# Substitutions in a nanobody against anaphase-promoting complex subunit 10

The starting design was a 115-residue nanobody set against strands and adjoining loops of anaphase-promoting complex subunit 10 from an unclassified Coemansia. All structures and binding changes here were computed, not measured.

Target sequence: MACSNLPDISSRGHWSASSSKHGYPPTKLIDSNPETFWQSDGQQPHHLSVQFNTRQSIHAIALYLDYEKDESYTPCKLLVFTGTNSRDMQLIRESDITSEPQGWIQLSLSDDLTALQAHFVRIELPLNFENGRDVRVRLAKILGPPPSREIFRNEHILPFTSAEFYTYDSFR

Starting nanobody: QLQLVESGGGLVQAGGSMRLSCAASRNSNYLYMGWHRQAPGKQRELVAKILFRFPNYADSVKGRFTISRDNTKNTVYLQMNSLKVEDTAVYYCAASFESDEWDYWGQGTQVTVSS

Modelled complex:
């Protein structure tokens, strides 16, 4: 499944993981290379966290998973928490991955098309396919809300310049 | 402040069963909750932990012990079956914001398994 065109704000935050096998650190999650991955090596359950210096508007998260290659390392359950830091967060969404994933999966954190405001996102991965112990995730994204209608209204002011709505500063 | 109150320990014969309870003084559904034990002369070790409804166990207790959680009562349970003399220990309830750092501890309850 292709990832949506929502603004990617992943690089604004500091990514960390509950554990990392040597050679497979969480920096692999945002290197844009689906052939690399972060892998856990600690005790279950496993998680990823993103800490932002400033409050962010967040609409969704996305993970790139490949069950065909990763088999029992593939997560099948997600719990998403948001808040200010790891000591002040709430469970926002719970989702099952019921089909064997091959590519991007995306989970919206709000049903009403508004963004959540948060400094911190944690993605817990408590269960894997085939009762696997360790987890792999090949890429991950934190996604901001859709561009405002003001960008489209200013488009007609902008016909004297290129139409260029593909990098959105409002996602910061 | 979160307080943890344990109950249910005591003396049991080998092969028997026992259930420990840990009540949290406030909503703890978003916390990692767990049971640790410390036998005489040994270091404290994790026995079981649970996040929300997803448990994990030490290898030494898999298949014999079950951790569970009643979110409406803010209570975590440890059902211990097929008890062995080596299960004799003080059992501690603990809670954490992180999977491997425990911020809150109960006072412990003694479990003694006699042969």
């Amino acid at each position: 499944m292709a990832c949506s065109n929502l603004p990617d704000i992943s690089s604004r935050g500091h990514w960390s993981a509950s554990s990392s096998k040597h050679g497979y650190p969480p920096t692999k999650l945002i290197d844009s290379n689906p052939e690399t991955f972060w892998q856990s090596d600690g005790q279950q359950p496993h998680h990823l966290s993103v800490q932002f210096n400033t409050r962010q508007s967040i609409h969704a998260i996305a993970l790139y998973l490949d069950y065909e290659k990763d088999e029992s390392y593939t997560p099948c359950k997600l719990l998403v928490f948001t808040g200010t830091n790891s000591r002040d967060m709430q469970l926002i969404r719970e989702s099952d991955i019921t089909s064997e994933p091959q590519g991007w999966i995306q989970l919206s954190l709000s049903d009403d098309l508004t963004a959540l405001q948060a400094h911190f996102v944690r993605i817990e991965l408590p269960l894997n396919f085939e009762n696997g112990r360790d987890v792999r995730v090949r890429l991950a994204k934190i996604l901001g809300p859709p561009p405002s209608r003001e960008i489209f209204r200013n488009e007609h002011i902008l016909p004297f310049t290129s139409a260029e709505f593909y990098t959105y500063d409002s996602f910061r | 402040q979160l307080q943890l109150v344990e109950s249910g320990g005591g003396l049991v014969q080998a092969g028997g069963s026992m259930r420990l309870s840990c009540a949290a003084s406030r909503n703890s559904n978003y916390l990692y909750m767990g049971w640790h034990r410390q036998a005489p002369g040994k270091q404290r070790e994790l026995v079981a932990k649970i996040l929300f409804r997803f448990p994990n166990y030490a290898d030494s207790v898999k298949g014999r012990f079950t951790i569970s959680r009643d979110n409406t009562k803010n209570t975590v349970y440890l059902q211990m079956n097929s008890l062995k003399v080596e299960d004799t220990a003080v059992y501690y309830c603990a809670a954490s914001f992180e999977s491997d750092e425990w911020d809150y501890w109960g006072q412990g309850t003694q479990v003694t398994v006699s042969s």

Numbering is sequential along each chain, not an antibody scheme. The binder's CDR1 reached target P45 and E124 through Y32, and CDR2 stretched from target Q44 to K77, L79 and E94. CDR3 met two target arginines, R87 and R122.

## F54Y

Binder F54, in CDR2, rested against target K77, L79, P126 and L127. The tyrosine variant was predicted to be a far stronger binder than the start and was carried forward.

Y54 kept those contacts, added packing against E94 and hydrogen-bonded to both K77 and E94. Its hydroxyl probably satisfied the charged edge of an otherwise greasy patch.

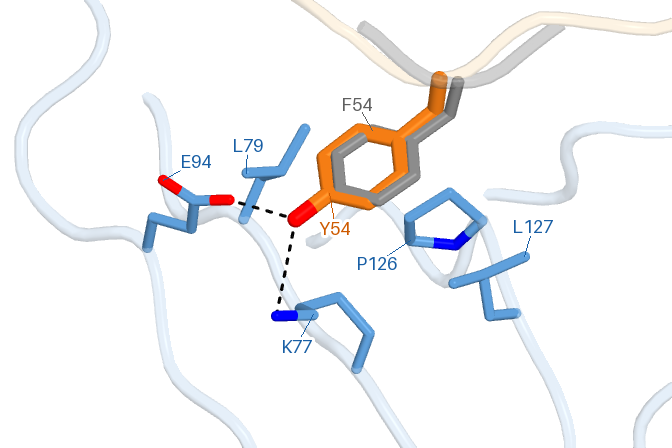
F54Y beside target K77, L79, E94, P126 and L127, with the old side chain gray, the new one orange and target residues blue. In every panel, a dashed line is a polar contact in that particular model; the description keeps to bonds found in a majority of the models.

## E98G

In CDR3, binder E98 formed a salt bridge with target R122 and a hydrogen bond to H47. With glycine, predicted binding worsened relative to the best design so far.

G98 only grazed target S86 and R122. Losing both polar interactions was the likely cost, perhaps along with a floppier loop.

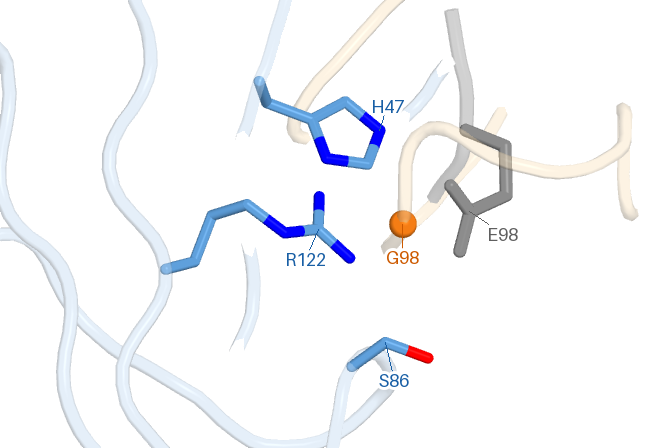
E98G with target H47, S86 and R122.

## E98Y

Tyrosine was also tried in place of the glutamate that held target H47 and R122. Modelled engagement fell far below that of the best design so far, so E98 stayed.

The variant could not be placed reliably on the target. Since both a tiny and a bulky replacement fared worse, the acidic group probably mattered.

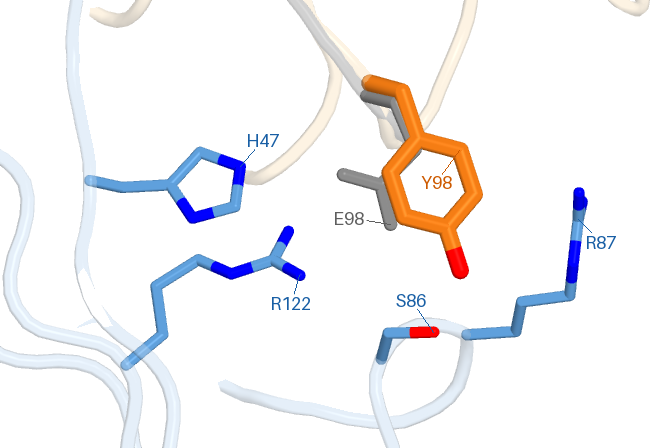
E98Y laid onto the earlier design's pose, with target H47, S86, R87 and R122.

## S99Y

Binder S99, next along CDR3, lightly brushed target S18, Q43 and P45. When it became tyrosine, predicted engagement was severely impaired, and serine was retained.

There was no dependable pose to inspect. A large ring may simply not have fitted so close to the target's loops.

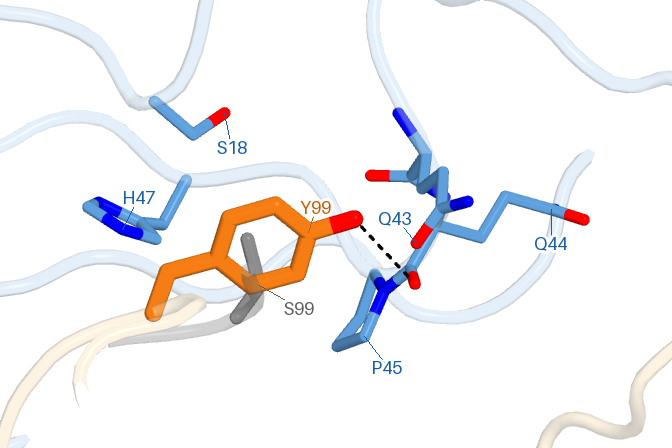
S99Y with target S18, Q43, Q44, P45 and H47.

## F52V

The binder's CDR2 residue F52 lay against target L79, L91 and E94. Valine produced tighter computed binding than the best design so far and was kept alongside F54Y.

V52 made only glancing contact with target L79, F81 and L91, and binder L51 lost its packing on L79. These contacts did not explain the gain, though a smaller residue may have let the loop settle more easily.

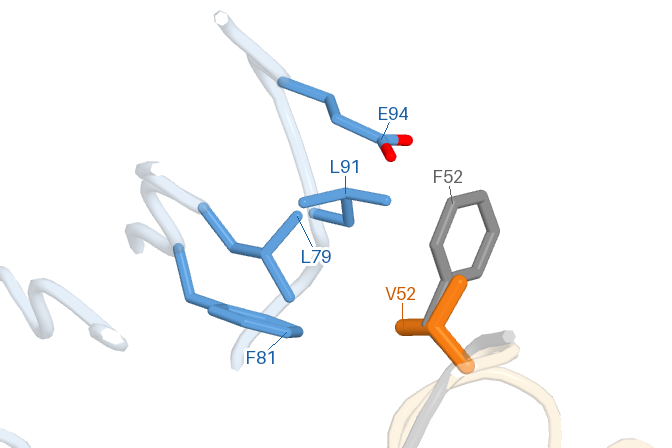
F52V with target L79, F81, L91 and E94.

## Y30W

Binder Y30, in CDR1, leaned on target F81 and Q90. Swapping in tryptophan left an about equally good binder in the prediction, and the substitution was not adopted.

W30 touched target L91 instead, apparently trading one packing arrangement for another of similar worth.

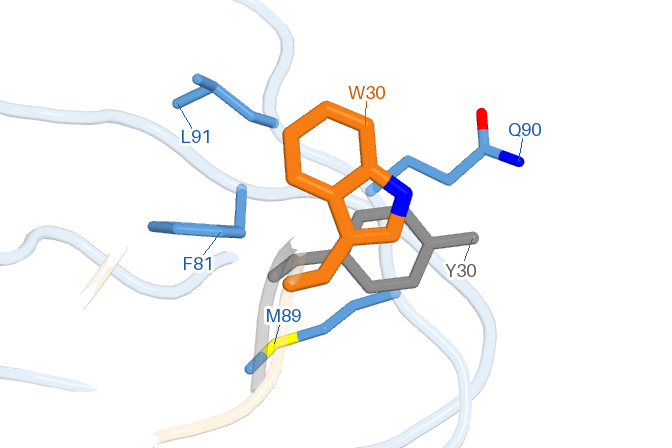
Y30W with target F81, M89, Q90 and L91.

## F97N

In CDR3, binder F97 packed against target S86 and R87 while its backbone hydrogen-bonded to R122. The asparagine variant was predicted to bind more weakly than the best design so far.

N97 kept the same partners, so the contacts alone gave no explanation. A small amide plausibly covered the flat end of R87 less well than an aromatic ring.

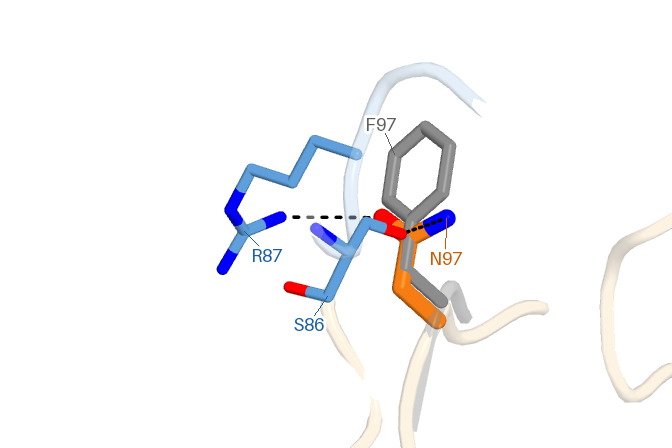
F97N with target S86 and R87.

## Y30I

Isoleucine replaced the binder tyrosine that touched target F81 and Q90. The computed verdict was worse binding, and the variant was set aside.

I30 had no stable target contact. Binder L31 gained packing on target F81 and M89, and binder L51 on L79, but target R122 lost its bonds to binder F97 and E98. That loss in CDR3 may have outweighed the gains.

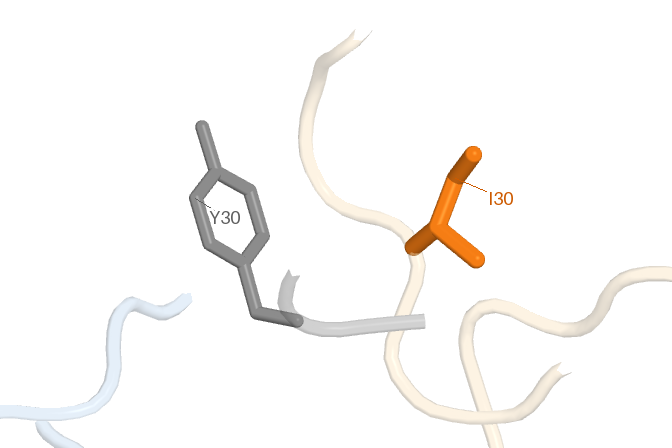
Y30I with the old binder laid onto the new pose and no target residue near enough to draw.

## K49V

Binder K49, in CDR2, donated a hydrogen bond to the backbone of target Q44. Valine reduced modelled engagement relative to the best design so far.

V49 hardly reached target Q44 and P45. A short nonpolar side chain could not replace the bond, and new packing between binder L46 and target Q43 apparently did not compensate.

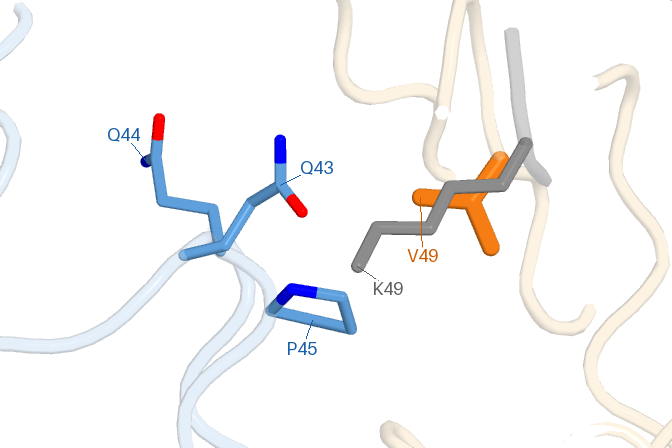
K49V with target Q43, Q44 and P45.

## F97G

This substitution removed the binder ring that lay on target S86 and R87. With glycine there, engagement was expected to be greatly impaired, and F97 stayed.

The backbone hydrogen bond to target R122 survived, but the packing disappeared. The drop was larger than with asparagine, suggesting that side-chain surface counted, possibly together with loop stiffness.

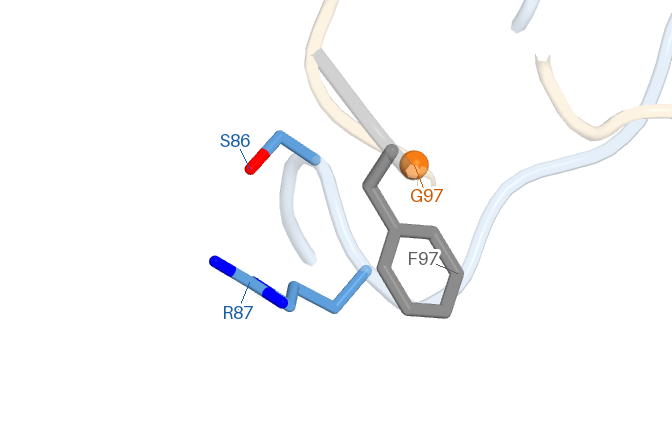
F97G with target S86 and R87.

## Y54W

Binder Y54 hydrogen-bonded to target K77 and E94 within the patch that included L79, P126 and L127. Tryptophan produced far looser predicted binding than the best design so far.

W54 retained most of the packing but lost L127 and both hydrogen bonds. Taken with the phenylalanine result, this pointed to the tyrosine hydroxyl as the valuable feature.

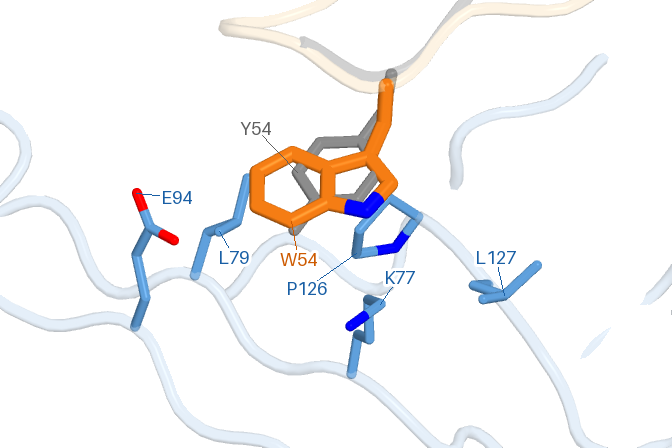
Y54W with target K77, L79, E94, P126 and L127.

## Y32P

In CDR1, binder Y32 sat against target P45 and hydrogen-bonded to E124. Swapping in proline left a much weaker binder in the model, so Y32 remained.

No trustworthy pose emerged. Proline lacks both the aromatic ring and the hydroxyl, and it may also have distorted the backbone.

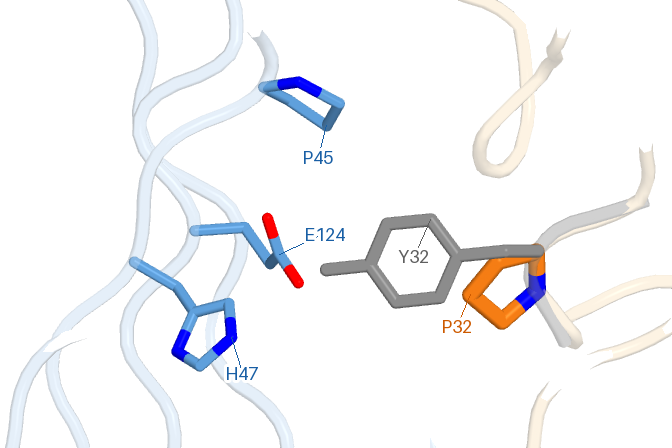
Y32P laid onto the earlier design's pose, with target P45, H47 and E124.

## Y30T

Binder Y30, still resting on target F81 and Q90, was changed to threonine. This variant was predicted to bind more strongly than the best design so far, and Y30T joined F52V+F54Y.

T30 made no lasting target contact. Binder L31 picked up target F81 and M89, binder L51 gained P45, and framework K62 no longer sat near the like-charged target R133. Isoleucine had also brought L31 in, but threonine did so without sacrificing the bonds to target R122, which may explain their different outcomes.

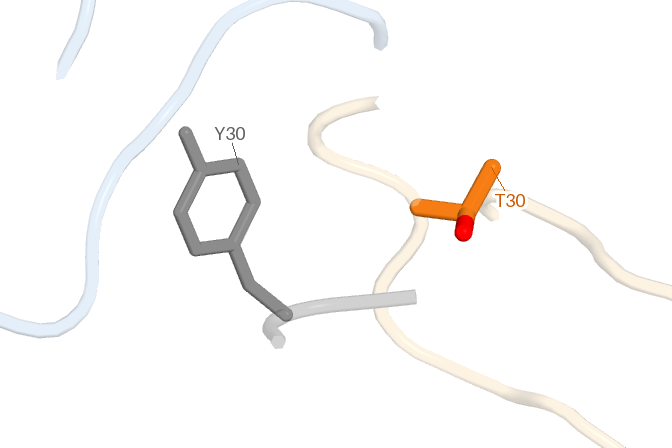
Y30T with the old binder laid onto the new pose and no target residue near enough to draw.

## K49T

Binder K49 now touched target P45 as well as bonding to the Q44 backbone. With threonine, predicted binding worsened, and lysine was kept.

T49 only skimmed those two residues, and binder L31 and L51 lost some packing, although a few contacts formed elsewhere. Polar threonine fell short as valine had, so the position probably needed lysine's reach or charge.

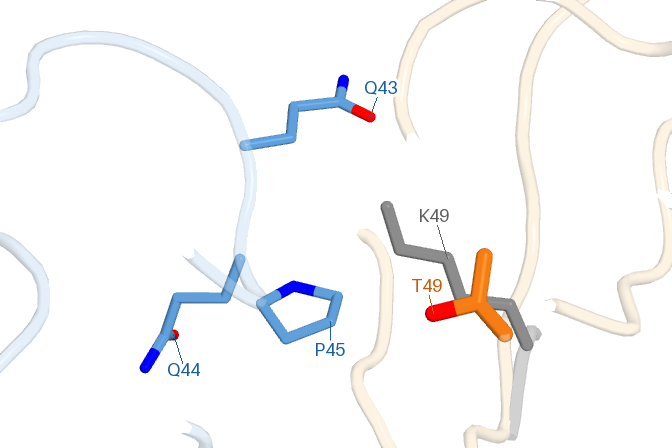
K49T with target Q43, Q44 and P45.

## F97Y

Binder F97 lay on target R87, with its backbone bonded to R122. When it became tyrosine, computed engagement was roughly preserved, and the best design so far stayed unchanged.

Y97 kept both interactions while some CDR1 and CDR2 packing shifted. Unlike at position 54, the added hydroxyl found no partner, so the ring seemed to be what mattered.

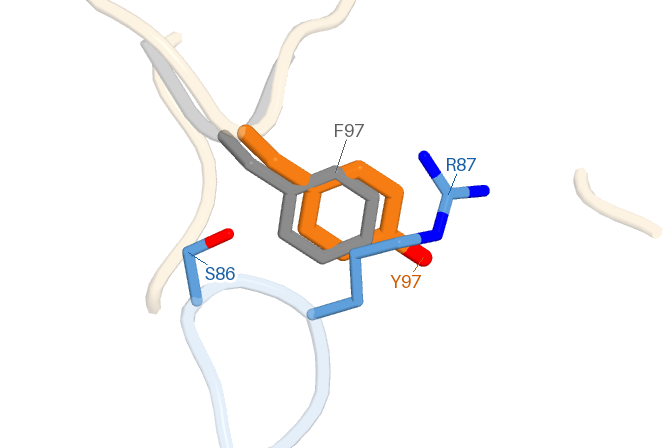
F97Y with target S86 and R87.

## Y30T+F52V+F54Y

The best design overall was Y30T+F52V+F54Y. It was predicted to bind far better than the start, with a confidently modelled interface.

Final nanobody: QLQLVESGGGLVQAGGSMRLSCAASRNSNTLYMGWHRQAPGKQRELVAKILVRYPNYADSVKGRFTISRDNTKNTVYLQMNSLKVEDTAVYYCAASFESDEWDYWGQGTQVTVSS

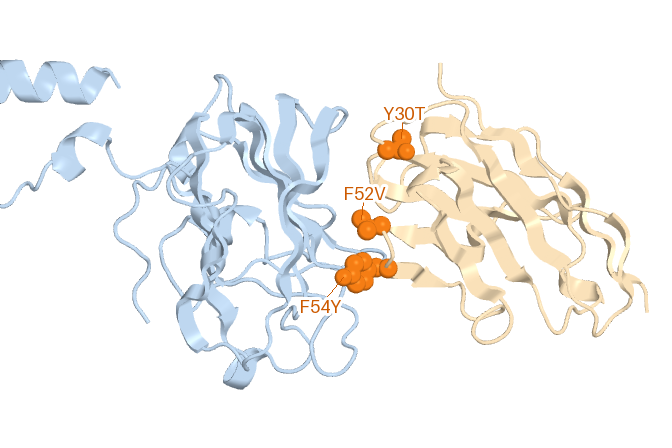
The whole final complex, with the target pale blue, the binder pale orange and the side chains of Y30T+F52V+F54Y as orange spheres.

For this target, the predictions favored well-placed polar groups backed by packing. The clearest preferences were binder Y54 bridging target K77 and E94, acidic E98 facing H47 and R122, and the long donor K49 reaching the Q44 backbone. They also favored an aromatic ring at binder position 97 against target R87, and keeping Y32 against P45 and E124, though only proline was tried there.

Extra bulk was not reliably rewarded. Valine was preferred to phenylalanine at binder position 52, and threonine did best at 30, with neighboring L31 covering target F81 and M89. The predictions argued against glycine at 97 or 98, tyrosine at 98 or 99, tryptophan at 54, short side chains at 49, and changes that cost target R122 its partners.